Researcher: The surface our nanobody covers is part helix, part loop, on a DUF1499 domain-containing protein from Anaeromicrobium. Both chains are numbered sequentially, with no antibody numbering scheme.

Target: MKTGWIGLGAITVYTYSKNNSIPNNLGVHEGRLAKLPYARKGVSTQTNNFEKQIEPMKFKGSLEKSKERIKKIINRYSNSKIIKEEKNYLHVVFESSKMKFKDDVEFYFNEEKKIIDCRSVARVGYYDFKVNRKRYAKIREEYR

Starting nanobody: EVQLVESGGGLVQAGGSLRLSCVASGIPIELVPIAWYRQPPGNERDWVATIWKDKLEYADSVKGRFTVSRDNAKNTLYLQMNSLEPEDTATYYCWDELFEIWGQGTLVTVSS

Predicted structure:
Amino acid sequence: MKTGWIGLGAITVYTYSKNNSIPNNLGVHEGRLAKLPYARKGVSTQTNNFEKQIEPMKFKGSLEKSKERIKKIINRYSNSKIIKEEKNYLHVVFESSKMKFKDDVEFYFNEEKKIIDCRSVARVGYYDFKVNRKRYAKIREEYR
Amino acid sequence: EVQLVESGGGLVQAGGSLRLSCVASGIPIELVPIAWYRQPPGNERDWVATIWKDKLEYADSVKGRFTVSRDNAKNTLYLQMNSLEPEDTATYYCWDELFEIWGQGTLVTVSS
Repeated sequence: MKTGWIGLGAITVYTYSKNNSIPNNLGVHEGRLAKLPYARKGVSTQTNNFEKQIEPMKFKGSLEKSKERIKKIINRYSNSKIIKEEKNYLHVVFESSKMKFKDDVEFYFNEEKKIIDCRSVARVGYYDFKVNRKRYAKIREEYR
Repeated sequence: EVQLVESGGGLVQAGGSLRLSCVASGIPIELVPIAWYRQPPGNERDWVATIWKDKLEYADSVKGRFTVSRDNAKNTLYLQMNSLEPEDTATYYCWDELFEIWGQGTLVTVSS
């Protein structure tokens, strides 16, 4: 191994560490969720990239009623965990069954527009962003 | 410590070919997913292709025209670009998906 080079063991430890660390860029800033990473591992209601774009959901009554409806849906997923809840925001982690890879799913309840924005991104590795898209489509269908 | 350096960009007429190189240091390229991205003038960076182990994936816009290969002994990733079109004009970047490291980019200009 060349001096100063990263080997397979260090890569494995780094991958494990990154998968188990909450990204620093989560949250809402001035009505916006974070931009999607350049990697093909996420979807967002707020992106201009049509390949990664998903449609927002509309409120059903108040913000509180809409948020409780989302939480009900999320709680039906055994592989999900709500990590953070604020008045207008939810952060949910979904975990894959075999490799235990984590996806961070954020919902922003936009009072002004009466819509629910979403960002759904895998933490690490080569990962098909279709999983994030398919899960959102299912949640959106259940939310209807 | 991990560094990616692209080269091989230049001016080429439509229909022509170029081969880009991405030389990596600090990490063996076969151990991480590595991708090519491109940034057309005035636009965001777009995904072009990814190589990981035995899997190659290409954006629809380049499939059949671009080929990714690697030489592990030289720790180098290649992007062979054939049948170039003016729409392929961009700065091309090598991207380490695990550590999220970009190279500095190499400019490809395809003229009519």

Modeller: All structures and binding effects here come from computation rather than measurement. The binder's CDR1 and CDR3 meet a largely hydrophobic stretch of the target, running from loop residues Trp5 and Ile6 to helix residues Ile11 and Tyr14. CDR2 lies against the target's Tyr126, and the framework against its Tyr38. Each variant is compared with its parent, the best design so far.

Researcher: Should I expect K55E with E97T to boost binding?

Modeller: Yes, a boost is predicted, and this becomes the parent. In CDR3, Glu97 only grazes the target's Lys18, Ala39 and Tyr126, whereas Thr97 settles against Tyr126. A small, uncharged side chain may suit that ring better. Position 55, in CDR2, stays off the target with either charge. The binder's Ile27 also gains contact with target Ile6, while its Leu98 loses a backbone hydrogen bond to Lys18. Since the changes come together, neither can take the credit alone.

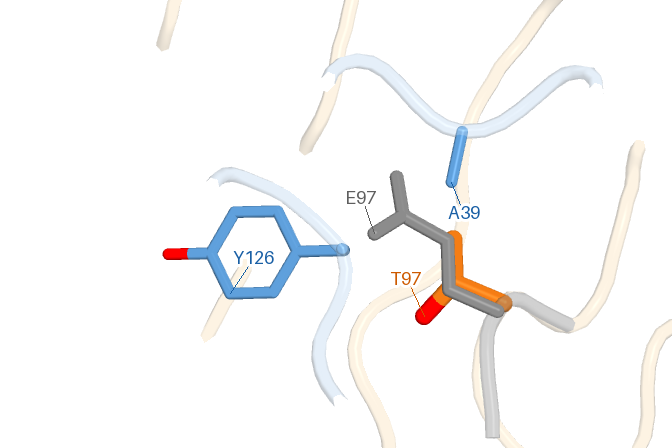
E97T beside target Ala39 and Tyr126, with the old side chain gray, the new one orange and target residues blue. Each close-up shows one of several predicted models, with close polar atoms joined by dashes; the text counts only contacts that most of the models share.

Researcher: True or false: the F99M variant and the parent bind about equally?

Modeller: False; the variant is predicted to bind worse, so Phe99 stays. This CDR3 ring spans the target's Ile6, Ile11 and Tyr14, but methionine holds only Tyr14. A flexible chain probably covers the patch less well than a broad ring.

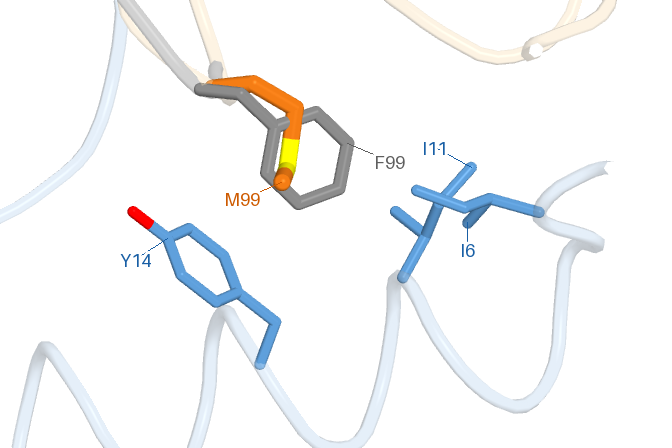
F99M with target Ile6, Ile11 and Tyr14.

Researcher: Would L98V count as affinity maturation?

Modeller: Yes, predicted affinity improves, and Val98 joins the parent. Leucine at this CDR3 position touches the target's Ile11 and Tyr14. Valine keeps Tyr14, and the binder's Val32 now reaches Ile11. The shorter side chain may let CDR1 sit closer to the helix.

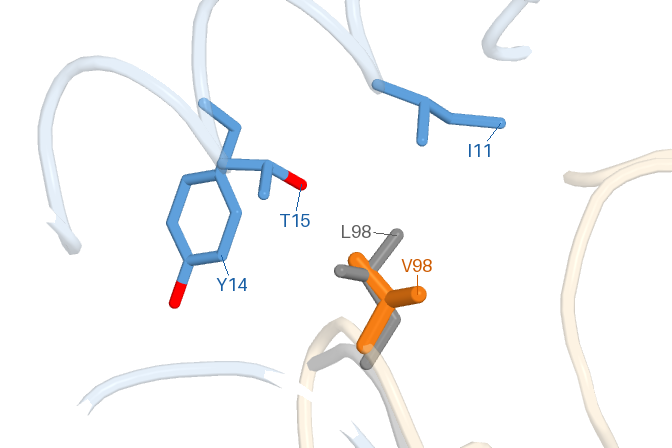
L98V with target Ile11, Tyr14 and Thr15.

Researcher: P33A with I34M: good idea or bad idea for binding?

Modeller: Neither, really. Modelled binding holds steady, and the parent stays. In CDR1, Ala33 rests against the target's Tyr126 as proline does, and position 34 has no lasting target contact as either residue. The binder's Val98 picks up Ile11, with no net benefit from the pair.

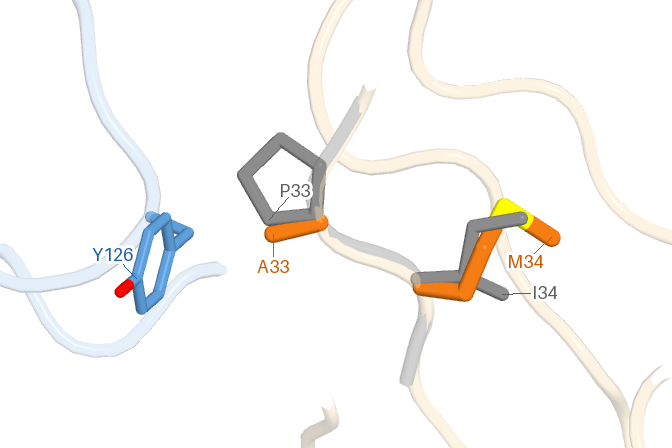
P33A and I34M with target Tyr126.

Researcher: Would I29L be a gain or a loss for binding?

Modeller: Neither is predicted, so Ile29 remains. Neither side chain engages the target from this CDR1 position. The binder's nearby Ile27 loses touch with Ile6 and Ile11, apparently at little cost.

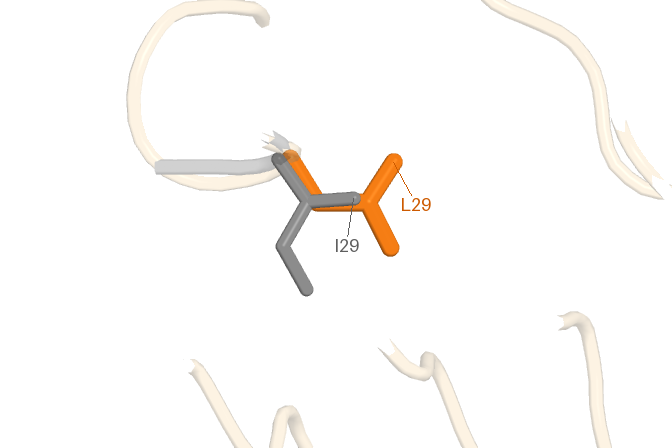
I29L, with no target residue close enough to be drawn.

Researcher: Gain, loss or no change from V98F?

Modeller: A large predicted loss, so Val98 stays. Phenylalanine touches more of the target helix, adding Ile11 and Thr15 to Tyr14, but the binder's Ile27 and Val32 both lose Ile11. The ring seems to crowd out CDR1, which fits the trend here: valine fares best, then leucine, and bulky phenylalanine does poorly.

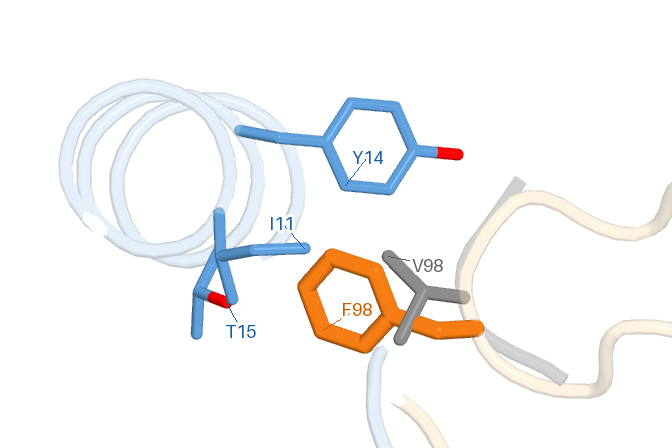
V98F with target Ile11, Tyr14 and Thr15.

Researcher: Should I expect P33T to boost binding?

Modeller: No, expect a steep decline; the parent keeps Pro33. Threonine still meets the target's Tyr126. The binder's Trp47 and Thr50 even gain hydrogen bonds to that tyrosine, and Trp52 reaches target Tyr127, although Val32 loses Ile11. These contacts don't readily explain the size of the drop. As alanine is tolerated alongside I34M, threonine's hydroxyl or branched shape may be the trouble.

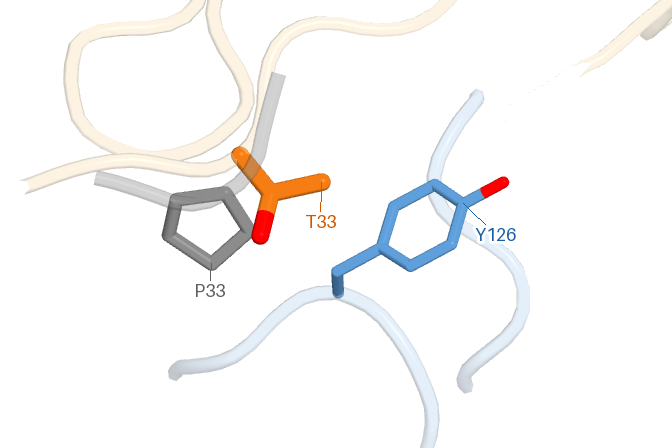
P33T with target Tyr126.

Researcher: I claim the G26R variant and the parent bind about equally. True or false?

Modeller: False; computed binding is weaker, and Gly26 stays. Both residues make a backbone-to-backbone hydrogen bond from CDR1 to the target's Ile6. The binder's Ile27 loses Ile6 and Ile11, but that also happens harmlessly with I29L. Perhaps glycine permits a backbone shape that is strained for arginine.

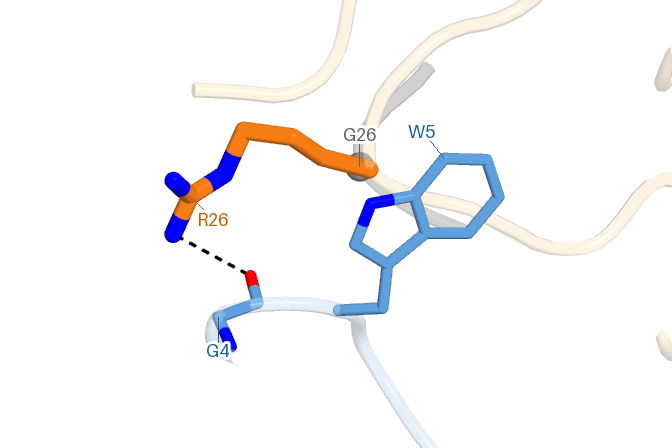
G26R with target Gly4 and Trp5.

Researcher: Would I27L be considered an affinity-maturing change?

Modeller: No, predicted affinity stays flat, and Ile27 is kept. Leucine holds on to the target's Ile6 and gives up Ile11. Other binder residues also cover Ile11, which may be why this CDR1 position has some latitude.

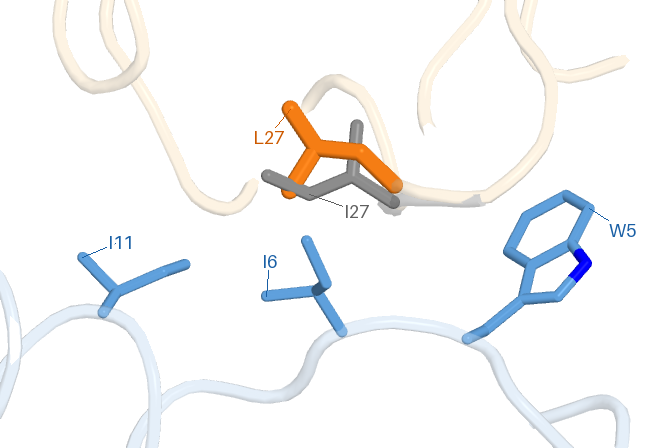
I27L with target Trp5, Ile6 and Ile11.

Researcher: Is F99T a good or a bad idea for binding?

Modeller: A bad one, as modelled binding drops and Phe99 stays. Threonine only brushes the target's Ile6 and Tyr14 and misses Ile11. It is probably too short and polar to replace the ring across this hydrophobic patch.

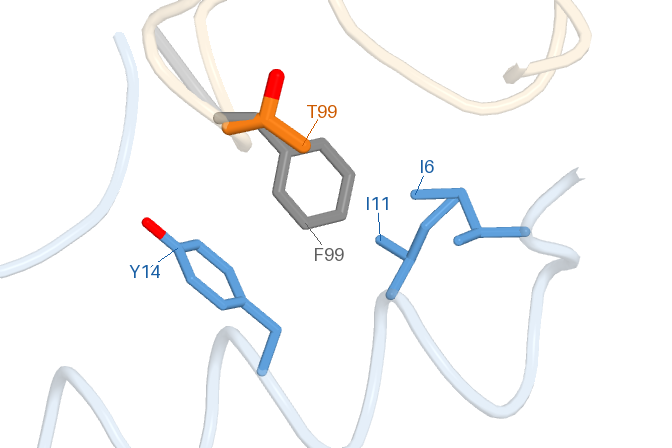
F99T with target Ile6, Ile11 and Tyr14.

Researcher: Would T50V be a gain or a loss for binding to the target?

Modeller: A predicted gain, and Val50 enters the parent. Both residues sit against the target's Tyr126 from CDR2. Valine has nearly threonine's shape, with a methyl replacing the hydroxyl. The contact partner is unchanged, so the likely benefit is that a polar group no longer has to shed water to sit beside the ring.

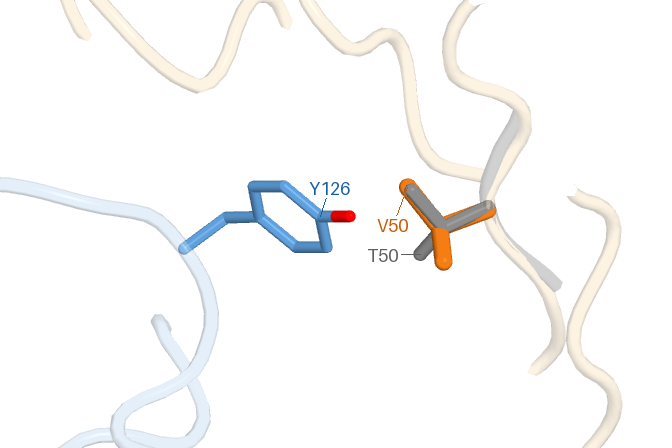
T50V with target Tyr126.

Researcher: Gain, loss or no change from P28V?

Modeller: No change is predicted, so Pro28 remains. Valine lies against the target's Trp5 just as proline does, though the binder's Ile27 slips off Ile6. Either compact, nonpolar residue seems adequate at this CDR1 position.

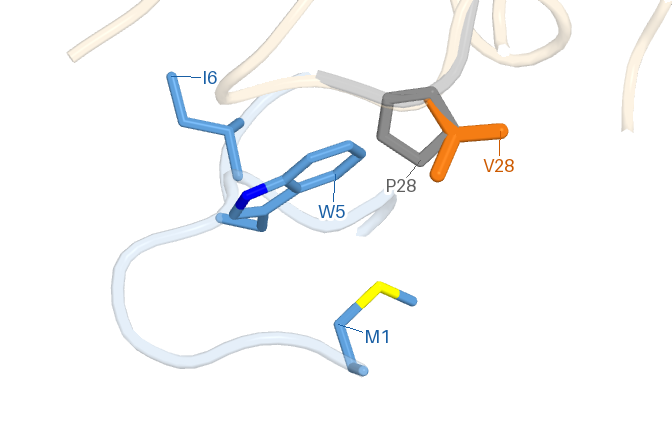
P28V with target Met1, Trp5 and Ile6.

Researcher: Should I expect stronger binding from W95F?

Modeller: No, expect a decline, which leaves Trp95 in place. In the parent, this CDR3 tryptophan leans on the target's Tyr38 and Ala39. Phenylalanine holds neither, presumably because its single ring falls short of that loop.

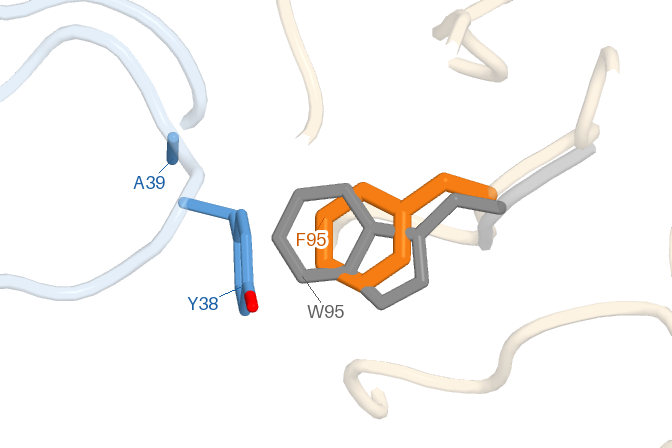
W95F with target Tyr38 and Ala39.

Researcher: True or false: the W95L variant binds about as well as the parent?

Modeller: False; it is predicted to bind far worse, and Trp95 stays. Leucine also loses the target's Tyr38 and Ala39, and a new contact between binder Val2 and target Ile6 doesn't compensate. Being smaller than phenylalanine and not aromatic, it may leave a bigger gap.

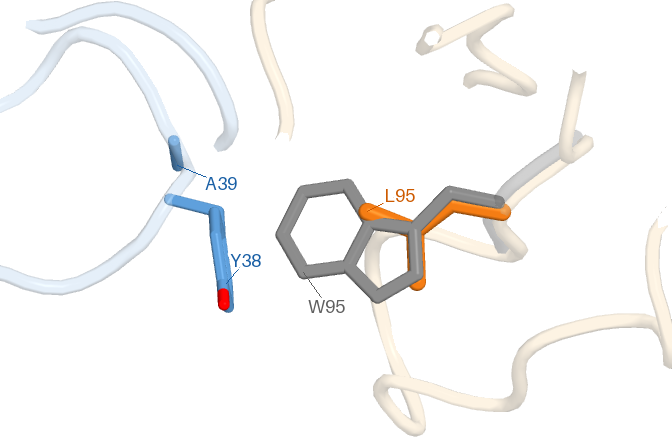
W95L with target Tyr38 and Ala39.

Researcher: Would F99H mature affinity?

Modeller: No, it sharply erodes predicted affinity, so Phe99 is retained. Histidine merely skims the target's Tyr14, losing Ile6 and Ile11, and the binder shifts position. In CDR1, Gly26 loses its hydrogen bond to Ile6, Ile27 comes off Ile6, and Leu31 leaves Gly7. A polar ring seems a poor substitute here, suggesting that phenylalanine also helps hold CDR1 in place.

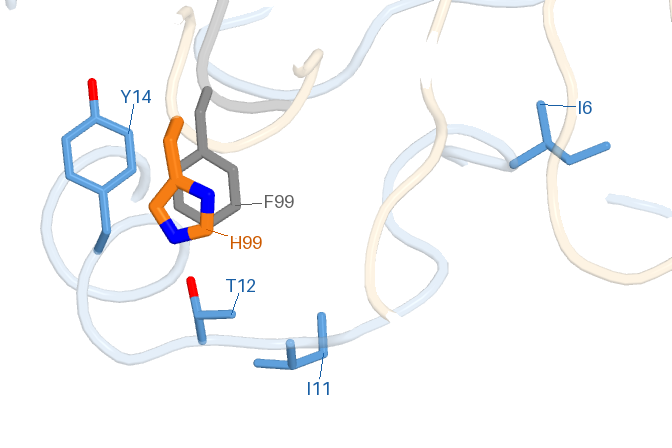
F99H with target Ile6, Ile11, Thr12 and Tyr14.

Researcher: V50L: good idea or bad idea?

Modeller: Bad idea by the predictions; binding weakens and Val50 stays. Leucine still touches the target's Tyr126, so contacts alone don't explain it. With valine ahead of both threonine and leucine, the site appears to want something compact as well as nonpolar.

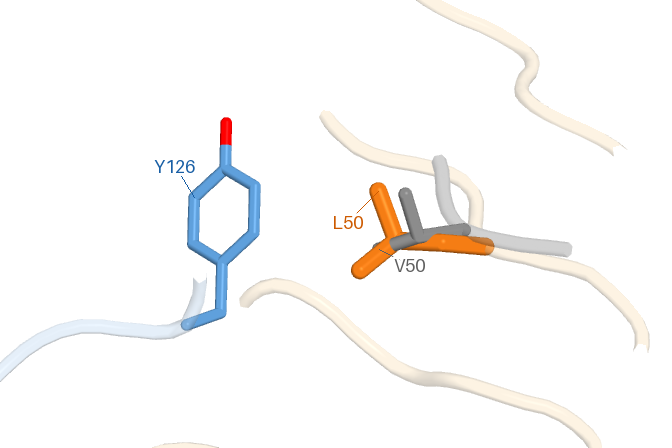
V50L with target Tyr126.

Researcher: Which design comes out best overall?

Modeller: The one carrying T50V, K55E, E97T and L98V. It is predicted to bind far better than the start, and its interface is modelled with confidence.

Final nanobody: EVQLVESGGGLVQAGGSLRLSCVASGIPIELVPIAWYRQPPGNERDWVAVIWKDELEYADSVKGRFTVSRDNAKNTLYLQMNSLEPEDTATYYCWDTVFEIWGQGTLVTVSS

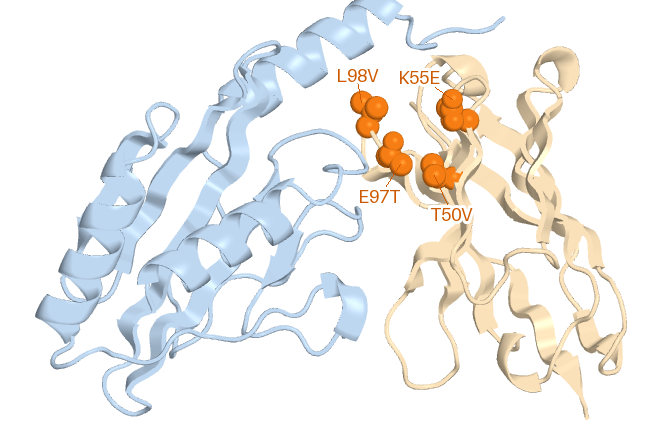
The final complex, with the target pale blue, the binder pale orange and side chains that differ from the start as orange spheres.

Researcher: What does this target want from a binder?

Modeller: The predictions favor nonpolar side chains sized to each site. Against the target's Ile6, Ile11 and Tyr14, they favor a hydrophobic ring at binder position 99, with a small valine beside it at 98. The target's Tyr38 and Ala39 call for the reach of Trp95. Around target Tyr126, the preferred binder residues are compact: Val50, Pro33 and Thr97, the last supported only together with K55E. Glycine is favored over arginine at 26, where the backbone bonds to the target, while positions 27 to 29 tolerate similar nonpolar substitutes.

The final model also has binder Tyr37, Arg45 and Trp102 around target Tyr38, and salt bridges from binder Glu57 to Arg40 and Glu100 to Lys18, though no variant tests these.

The predictions argue against extra bulk at 98 or 50, smaller residues at 95, threonine at 33, and polar or flexible replacements at 99. They also warn that a variant can add contacts and still fare much worse.